# Changing a two-helix minibinder against a Leucobacter insecticola toxin

The surface that the binder covers on this Leucobacter insecticola toxin centres on a patch of β-strands with exposed aromatic and aliphatic side chains. A short helix extends the nonpolar area, and loops add polar and charged groups around the rim. The binder, 68 residues long, lays two helices across it.

Target sequence: MSPELHPSARKHYRRDRLDDEAVRYAATHIFNSRPLDDEDDPRRWLMVGSDPAGRLLELVMLIFDDGYEIIIHAMKARPQFIEEL

Starting binder sequence: NKKEYDEKVIKPFSPTFKNFFERFEKIISSIKSGSVSSEEAKEELKEFFDDLILFFLLLIFFLKKKNQ

Co-folded model of the target and the binder:
Amino acid sequence: MSPELHPSARKHYRRDRLDDEAVRYAATHIFNSRPLDDEDDPRRWLMVGSDPAGRLLELVMLIFDDGYEIIIHAMKARPQFIEEL
Amino acid sequence: NKKEYDEKVIKPFSPTFKNFFERFEKIISSIKSGSVSSEEAKEELKEFFDDLILFFLLLIFFLKKKNQ
């Protein structure tokens, strides 16, 4: 089951040639993730996944204590992002 | 051990390698069919290899962490 997609996640779509399909695919093909917040509800998670073309995407997902998940940020990953994860 | 390597490295990365392979085949097919110009083909190949290089960087970094 894929996470919900918040409109804010679409802000970079034109620049990075992304669409909902690519972002949802990447969210189900995550290689690494790390929490951005300590002990918050919802907690922000920084993630890297790949889209159907193989491009690496940087995602931020809110994960609620009840299990609800929503993507709030998506863009093409940069080399420094890969290093920092 | 091979099973741990397969489950932690090969299995999560295998779909992305498959997608790159299929993408490369489509580029080659478009060149052979003449459906793209020489300039378009060069741009598509550059983007393909740039994306592939970033993916290998991720894989290398992942393997370095696992070996430490």

At the start, the binder's first helix runs past target H29 and F31 and along target S50 to G54. Its second helix lies over target F31, L56, P79 and I82, with polar links to target R17 and L85. All structures and binding effects here are computed, and none has been measured. Each variant is made from the running best, which is initially the starting design.

1. Next to the starting design, the F13D variant is predicted to bind the target worse. Binder F13, on the first helix, rests against the ring of target F31, whereas the aspartate lies by target H29. The binder shifts: its K2 forms a salt bridge with target D65 and its Y5 meets target W45, but its R23 loses a hydrogen bond to the target A53 backbone, and its D51 and L57 leave target R55 and P79. A small charged group is probably a poor substitute for an aromatic partner here. F13 stays.

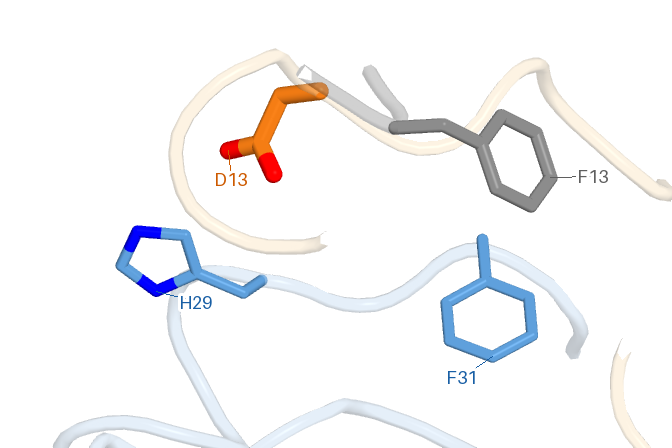
The F13D change beside target H29 and F31, with the old side chain in gray, the new one in orange and target residues in blue. Here and below, any dashes link polar atoms that lie close in one sampled model; the text goes by what most predictions agree on, which may be fewer bonds.

2. Basically, E47D pushes predicted binding upward. This second-helix residue forms a salt bridge with target R17 both before and after losing a methylene. On the other helix, binder K11 now touches target F31 and hydrogen-bonds to its backbone, and binder P12 meets target H29. The shorter acid may hold the charge pair with less flexibility, or let the binder settle more closely. E47D is carried forward.

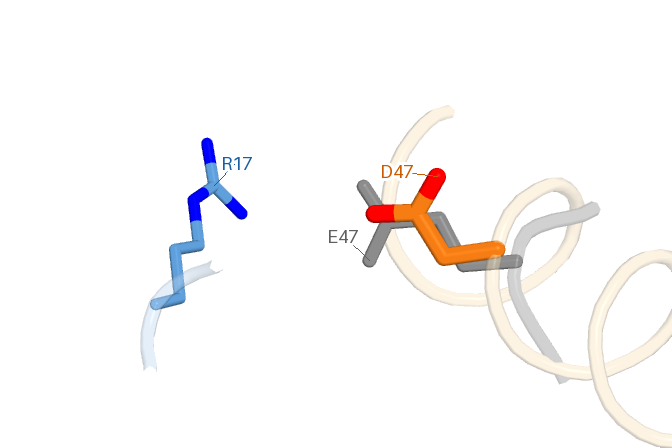
The E47D change with target R17.

3. According to the prediction, the F55I variant binds the target worse than the running best. Binder F55, in the second helix, touches target F31, and the isoleucine touches target L56 instead. Binder T16 picks up a contact with target F31, but the salt bridge from binder D47 to target R17 is lost. A shorter, β-branched side chain seems unable to fill the space as the ring does, so F55 stays.

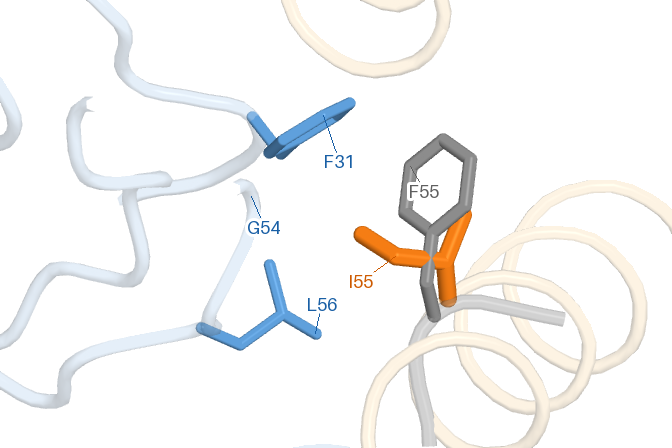
The F55I change with target F31, G54 and L56.

4. Next to the running best, the variant with R23L, D47K and F62Y is predicted to bind far worse. No reliable bound structure emerges, so we can reason only from the old contacts. Binder R23, on the first helix, hydrogen-bonds to the backbone of target A53, which a leucine side chain cannot do. D47K puts a positive charge where an acid pairs with target R17, while binder F62 only grazes target N32. The first two look the likelier causes, but the effects cannot be separated, and none of the changes is kept.

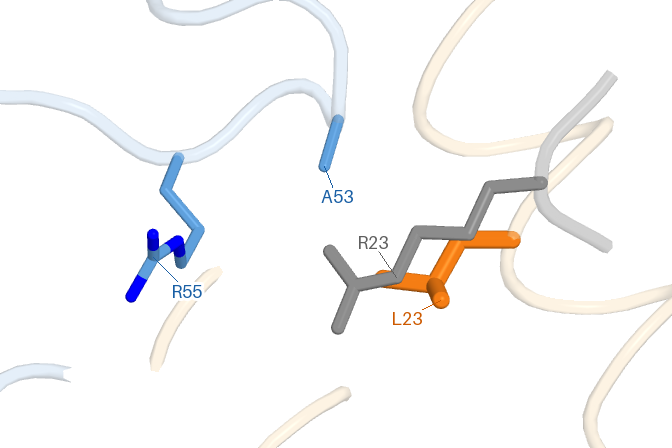
The R23L change with target A53 and R55.

5. F61H moves predicted binding essentially nowhere. Binder F61, late in the second helix, lies against target I82 and E83. Histidine keeps those contacts and adds a hydrogen bond to the backbone of target L85, while binder T16 gains contact with target F31. The cost of taking a polar ring out of water may cancel what the new bond offers. The running best is unchanged.

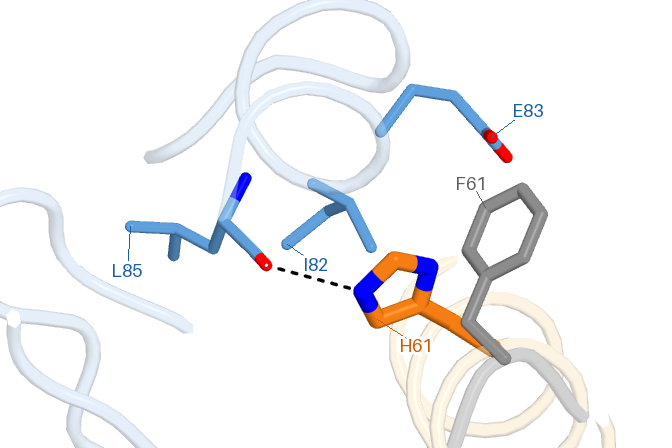
The F61H change with target I82, E83 and L85.

6. According to the prediction, the F61L variant binds the target better than the running best. Leucine touches the same target residues, I82 and E83, so the contacts alone do not explain the gain. With phenylalanine and histidine about level, one reading is that a compact aliphatic side chain fits against this target helix more comfortably than a flat ring. F61L joins E47D in the running best.

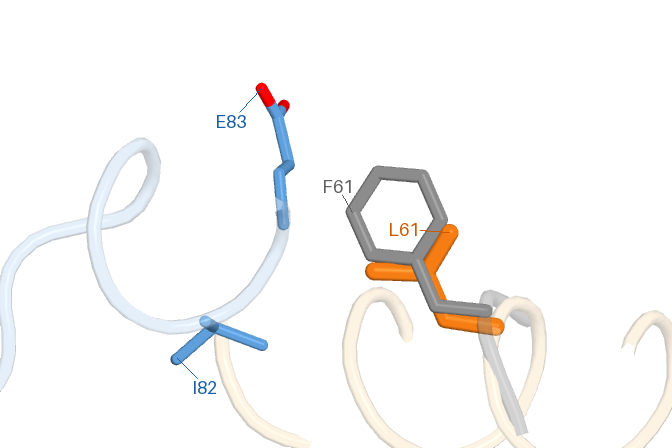
The F61L change with target I82 and E83.

7. Compared with the running best, the variant with D6T, L54V and K65S is expected to bind far worse. Binder L54 sits among target L56, A77, P79 and I82, and the shorter valine no longer reaches A77. Binder K65 hydrogen-bonds to the target L85 backbone and binder D6 brushes target N32 and S33, but neither replacement holds a lasting contact. The binder shifts, bringing its Y5, V9 and F20 against target I63, F31 and L56, respectively. Its K11 and R23 lose their hydrogen bonds to the target backbone, and its D51 leaves target R55. An underfilled nonpolar patch may contribute, though no single change can be blamed. All three are dropped.

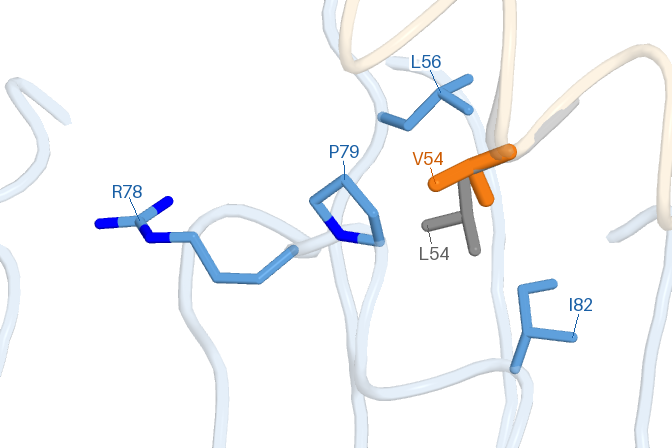
The L54V change, with the old binder laid onto the new pose, beside target L56, R78, P79 and I82.

8. Together, D6Q, R23L and L54M push predicted binding sharply downward. The binder cannot be placed on the target with confidence. Its D6 has little contact to lose, but R23L again removes the side chain that bonds to the target A53 backbone, and L54M puts a longer, more flexible chain into the nonpolar patch. Both variants carrying R23L fare this way, which casts suspicion on it without isolating it. The running best stands.

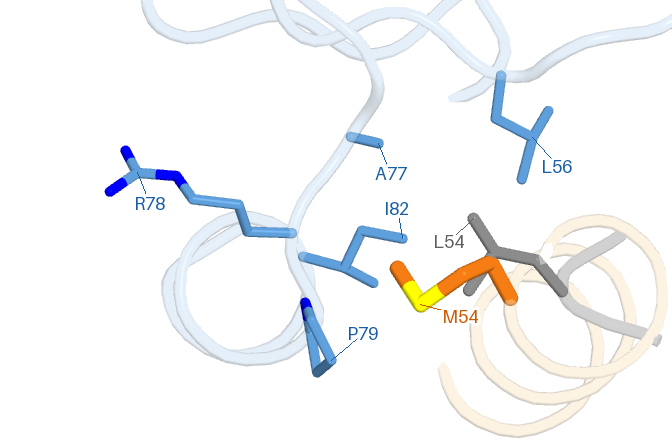
The L54M change with target L56, A77, R78, P79 and I82.

9. According to the prediction, the D51A variant binds the target far worse than the running best. Binder D51, a turn along the second helix from D47, lies against target R55, and trimming it to alanine is enough to leave no dependable bound arrangement. Although the contact is not modelled as a salt bridge, a carboxylate beside an arginine plausibly supplies an attraction that helps position the helix. D51 stays.

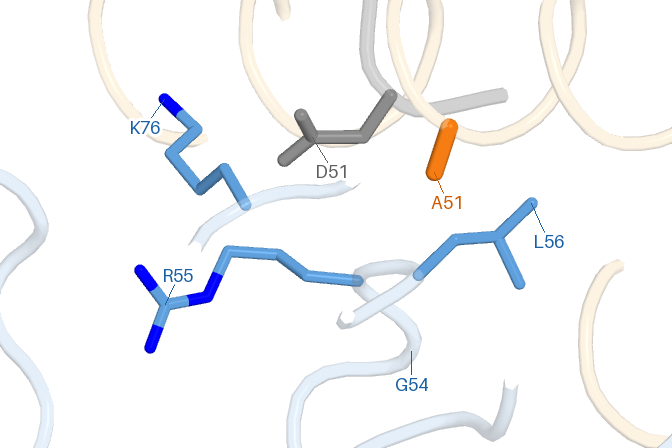
The D51A change with target G54, R55, L56 and K76.

10. Next to the running best, the variant with P12L, P15K and F20L is predicted to bind better. All three positions are on the first helix and keep their partners: binder L12 covers target H29, I30 and F31, binder K15 meets target H29, and binder L20 meets target G54. Binder V9 gains contact with target F31, and binder T16 with target G54. Meanwhile binder K11 lets go of target F31, and binder N19 loses its hydrogen bond to target Y25. Proline lacks the amide hydrogen that a regular helix needs, so replacing two may steady this one, though the credit belongs to the set. All three changes are carried forward.

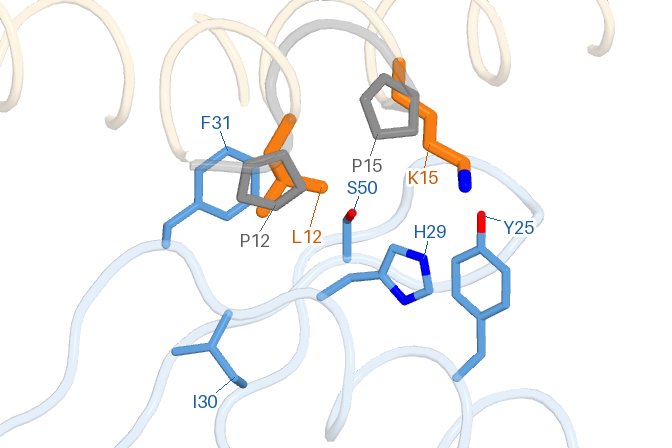
The P12L and P15K changes with target Y25, H29, I30, F31 and S50.

11. In combination, L12M, F13I and L54F drive predicted binding steeply downward. Binder M12 keeps target H29 and F31 but loses I30, and binder I13 still touches target F31. Binder F54 retains the leucine's partners and adds target R78. Binder N19 regains its bond to target Y25, yet binder V9 and T16 both come away from target F31. Looser cover over that ring, or crowding by the larger residue at binder position 54, could account for the loss. None of these changes is kept.

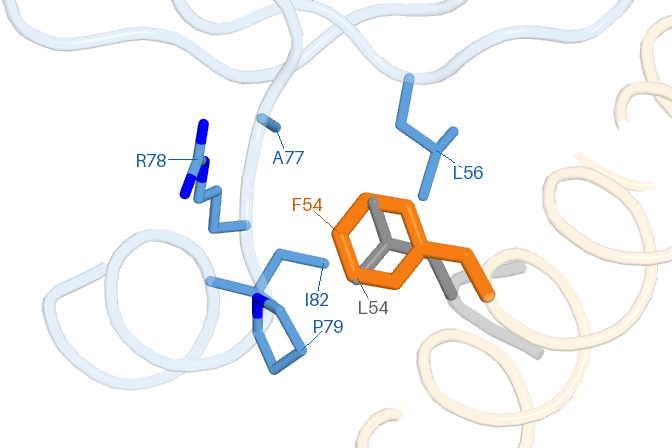
The L54F change with target L56, A77, R78, P79 and I82.

12. According to the prediction, the L58F variant binds about as well as the running best. Binder L58, on the second helix, spans target F31, L56 and I82. Phenylalanine keeps these and also reaches target V48, while binder T16 loses contact with target F31. There appears to be room for a ring, with no net benefit from filling it, and L58 stays.

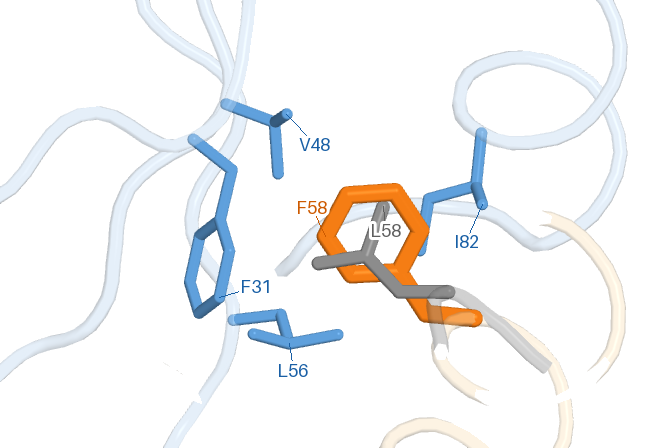
The L58F change with target F31, V48, L56 and I82.

13. Set beside the running best, the N19A variant is predicted to bind about equally well. Binder N19 leans on target P52, whereas alanine only skims the loop from target P52 to G54. Binder K15 gains a hydrogen bond to target Y25, and binder R23 loses its close fit against target A53 while keeping the backbone bond. The asparagine seems dispensable in this setting, but the change is not adopted.

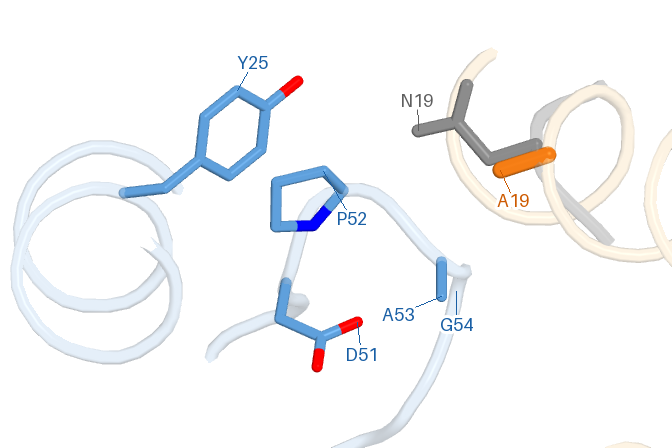
The N19A change with target Y25, D51, P52, A53 and G54.

14. Taken together, F13E, R23Y and D51N send predicted binding a long way down. Binder E13 still touches target F31, but sets a charge against its ring. Binder Y23 remains beside target A53 without the backbone hydrogen bond, and binder N51 remains beside target R55 without a negative charge. New contacts do not compensate: binder N19 with target A53, binder F62 with target F31, and a salt bridge from binder D47 to target K76. Binder V9 also leaves target F31. Each changed residue keeps its neighbour with what looks like poorer chemistry, though their shares of the loss are unknown. All three are dropped.

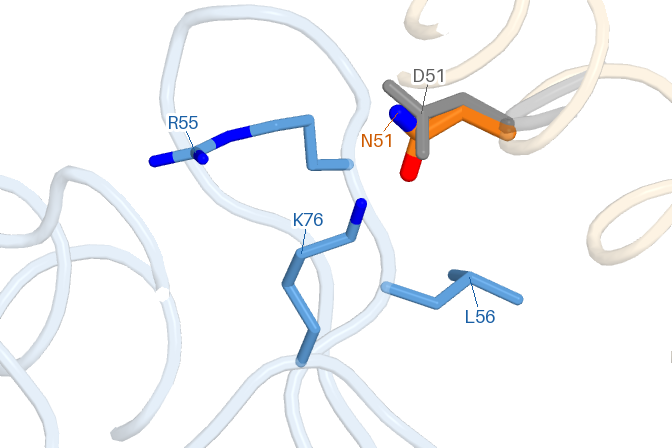
The D51N change with target R55, L56 and K76.

15. According to the prediction, the I53A variant binds much as the running best does. Neither side chain at this second-helix position makes a persistent contact with the target. The adjacent binder L54 loses touch with target L56 and A77, so some loosening there is apparently tolerated. I53 stays.

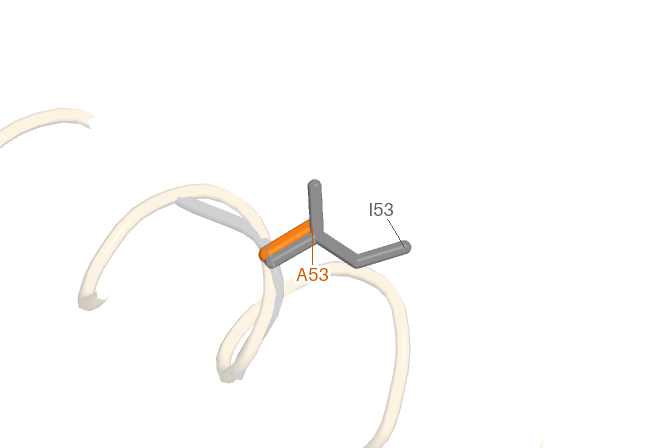
The I53A change, with no target residue close enough to be drawn.

16. Next to the running best, the S30Q variant is expected to bind about equally well. Binder position 30 lies late in the first helix, where neither serine nor glutamine engages the target. Exchanging polar side chains away from the interface presumably matters little, and the running best is unchanged.

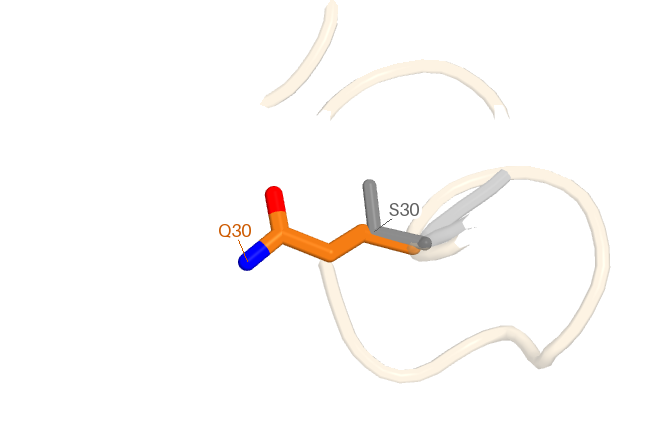
The S30Q change, with no target residue near enough to be shown.

The best design overall carries P12L, P15K, F20L, E47D and F61L. It is predicted to bind far better than the starting design, and its interface is modelled with confidence.

Final binder sequence: NKKEYDEKVIKLFSKTFKNLFERFEKIISSIKSGSVSSEEAKEELKDFFDDLILFFLLLILFLKKKNQ

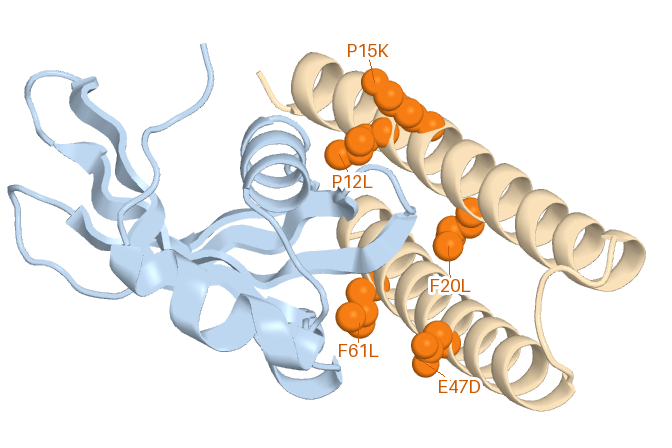
The whole final complex, with the target in pale blue, the binder in pale orange and the side chains that differ from the start as orange spheres.

For this target, the predictions favor nonpolar cover over F31 and the neighbouring L56, P79 and I82. In the final binder, V9, L12, F13, T16 and L58 surround target F31, whose backbone hydrogen-bonds to binder Y5, while binder L54, L57, L58 and L61 line the adjoining patch. On the binder, leucine is preferred to either ring tried at position 61, position 58 accepts leucine or phenylalanine, and position 55 does better with phenylalanine than isoleucine, although it is not among the final contacts. Leucine is the safest choice at 54, where alternatives appear only alongside other changes. The first helix does better with L12, K15 and L20 as a set, which removes its prolines.

At the rim, the predictions favor aspartate at binder positions 47 and 51, facing target R17 and R55. The best design also keeps hydrogen bonds from binder T16 to target S50 and from binder R23 to the target A53 backbone. Binder positions 19, 30 and 53 tolerate the changes tried. The predictions argue against an acid at binder position 13, against removing the carboxylate at 51 and, less certainly, against replacing R23. They also give no reason to prefer a side chain simply because it touches more of the target.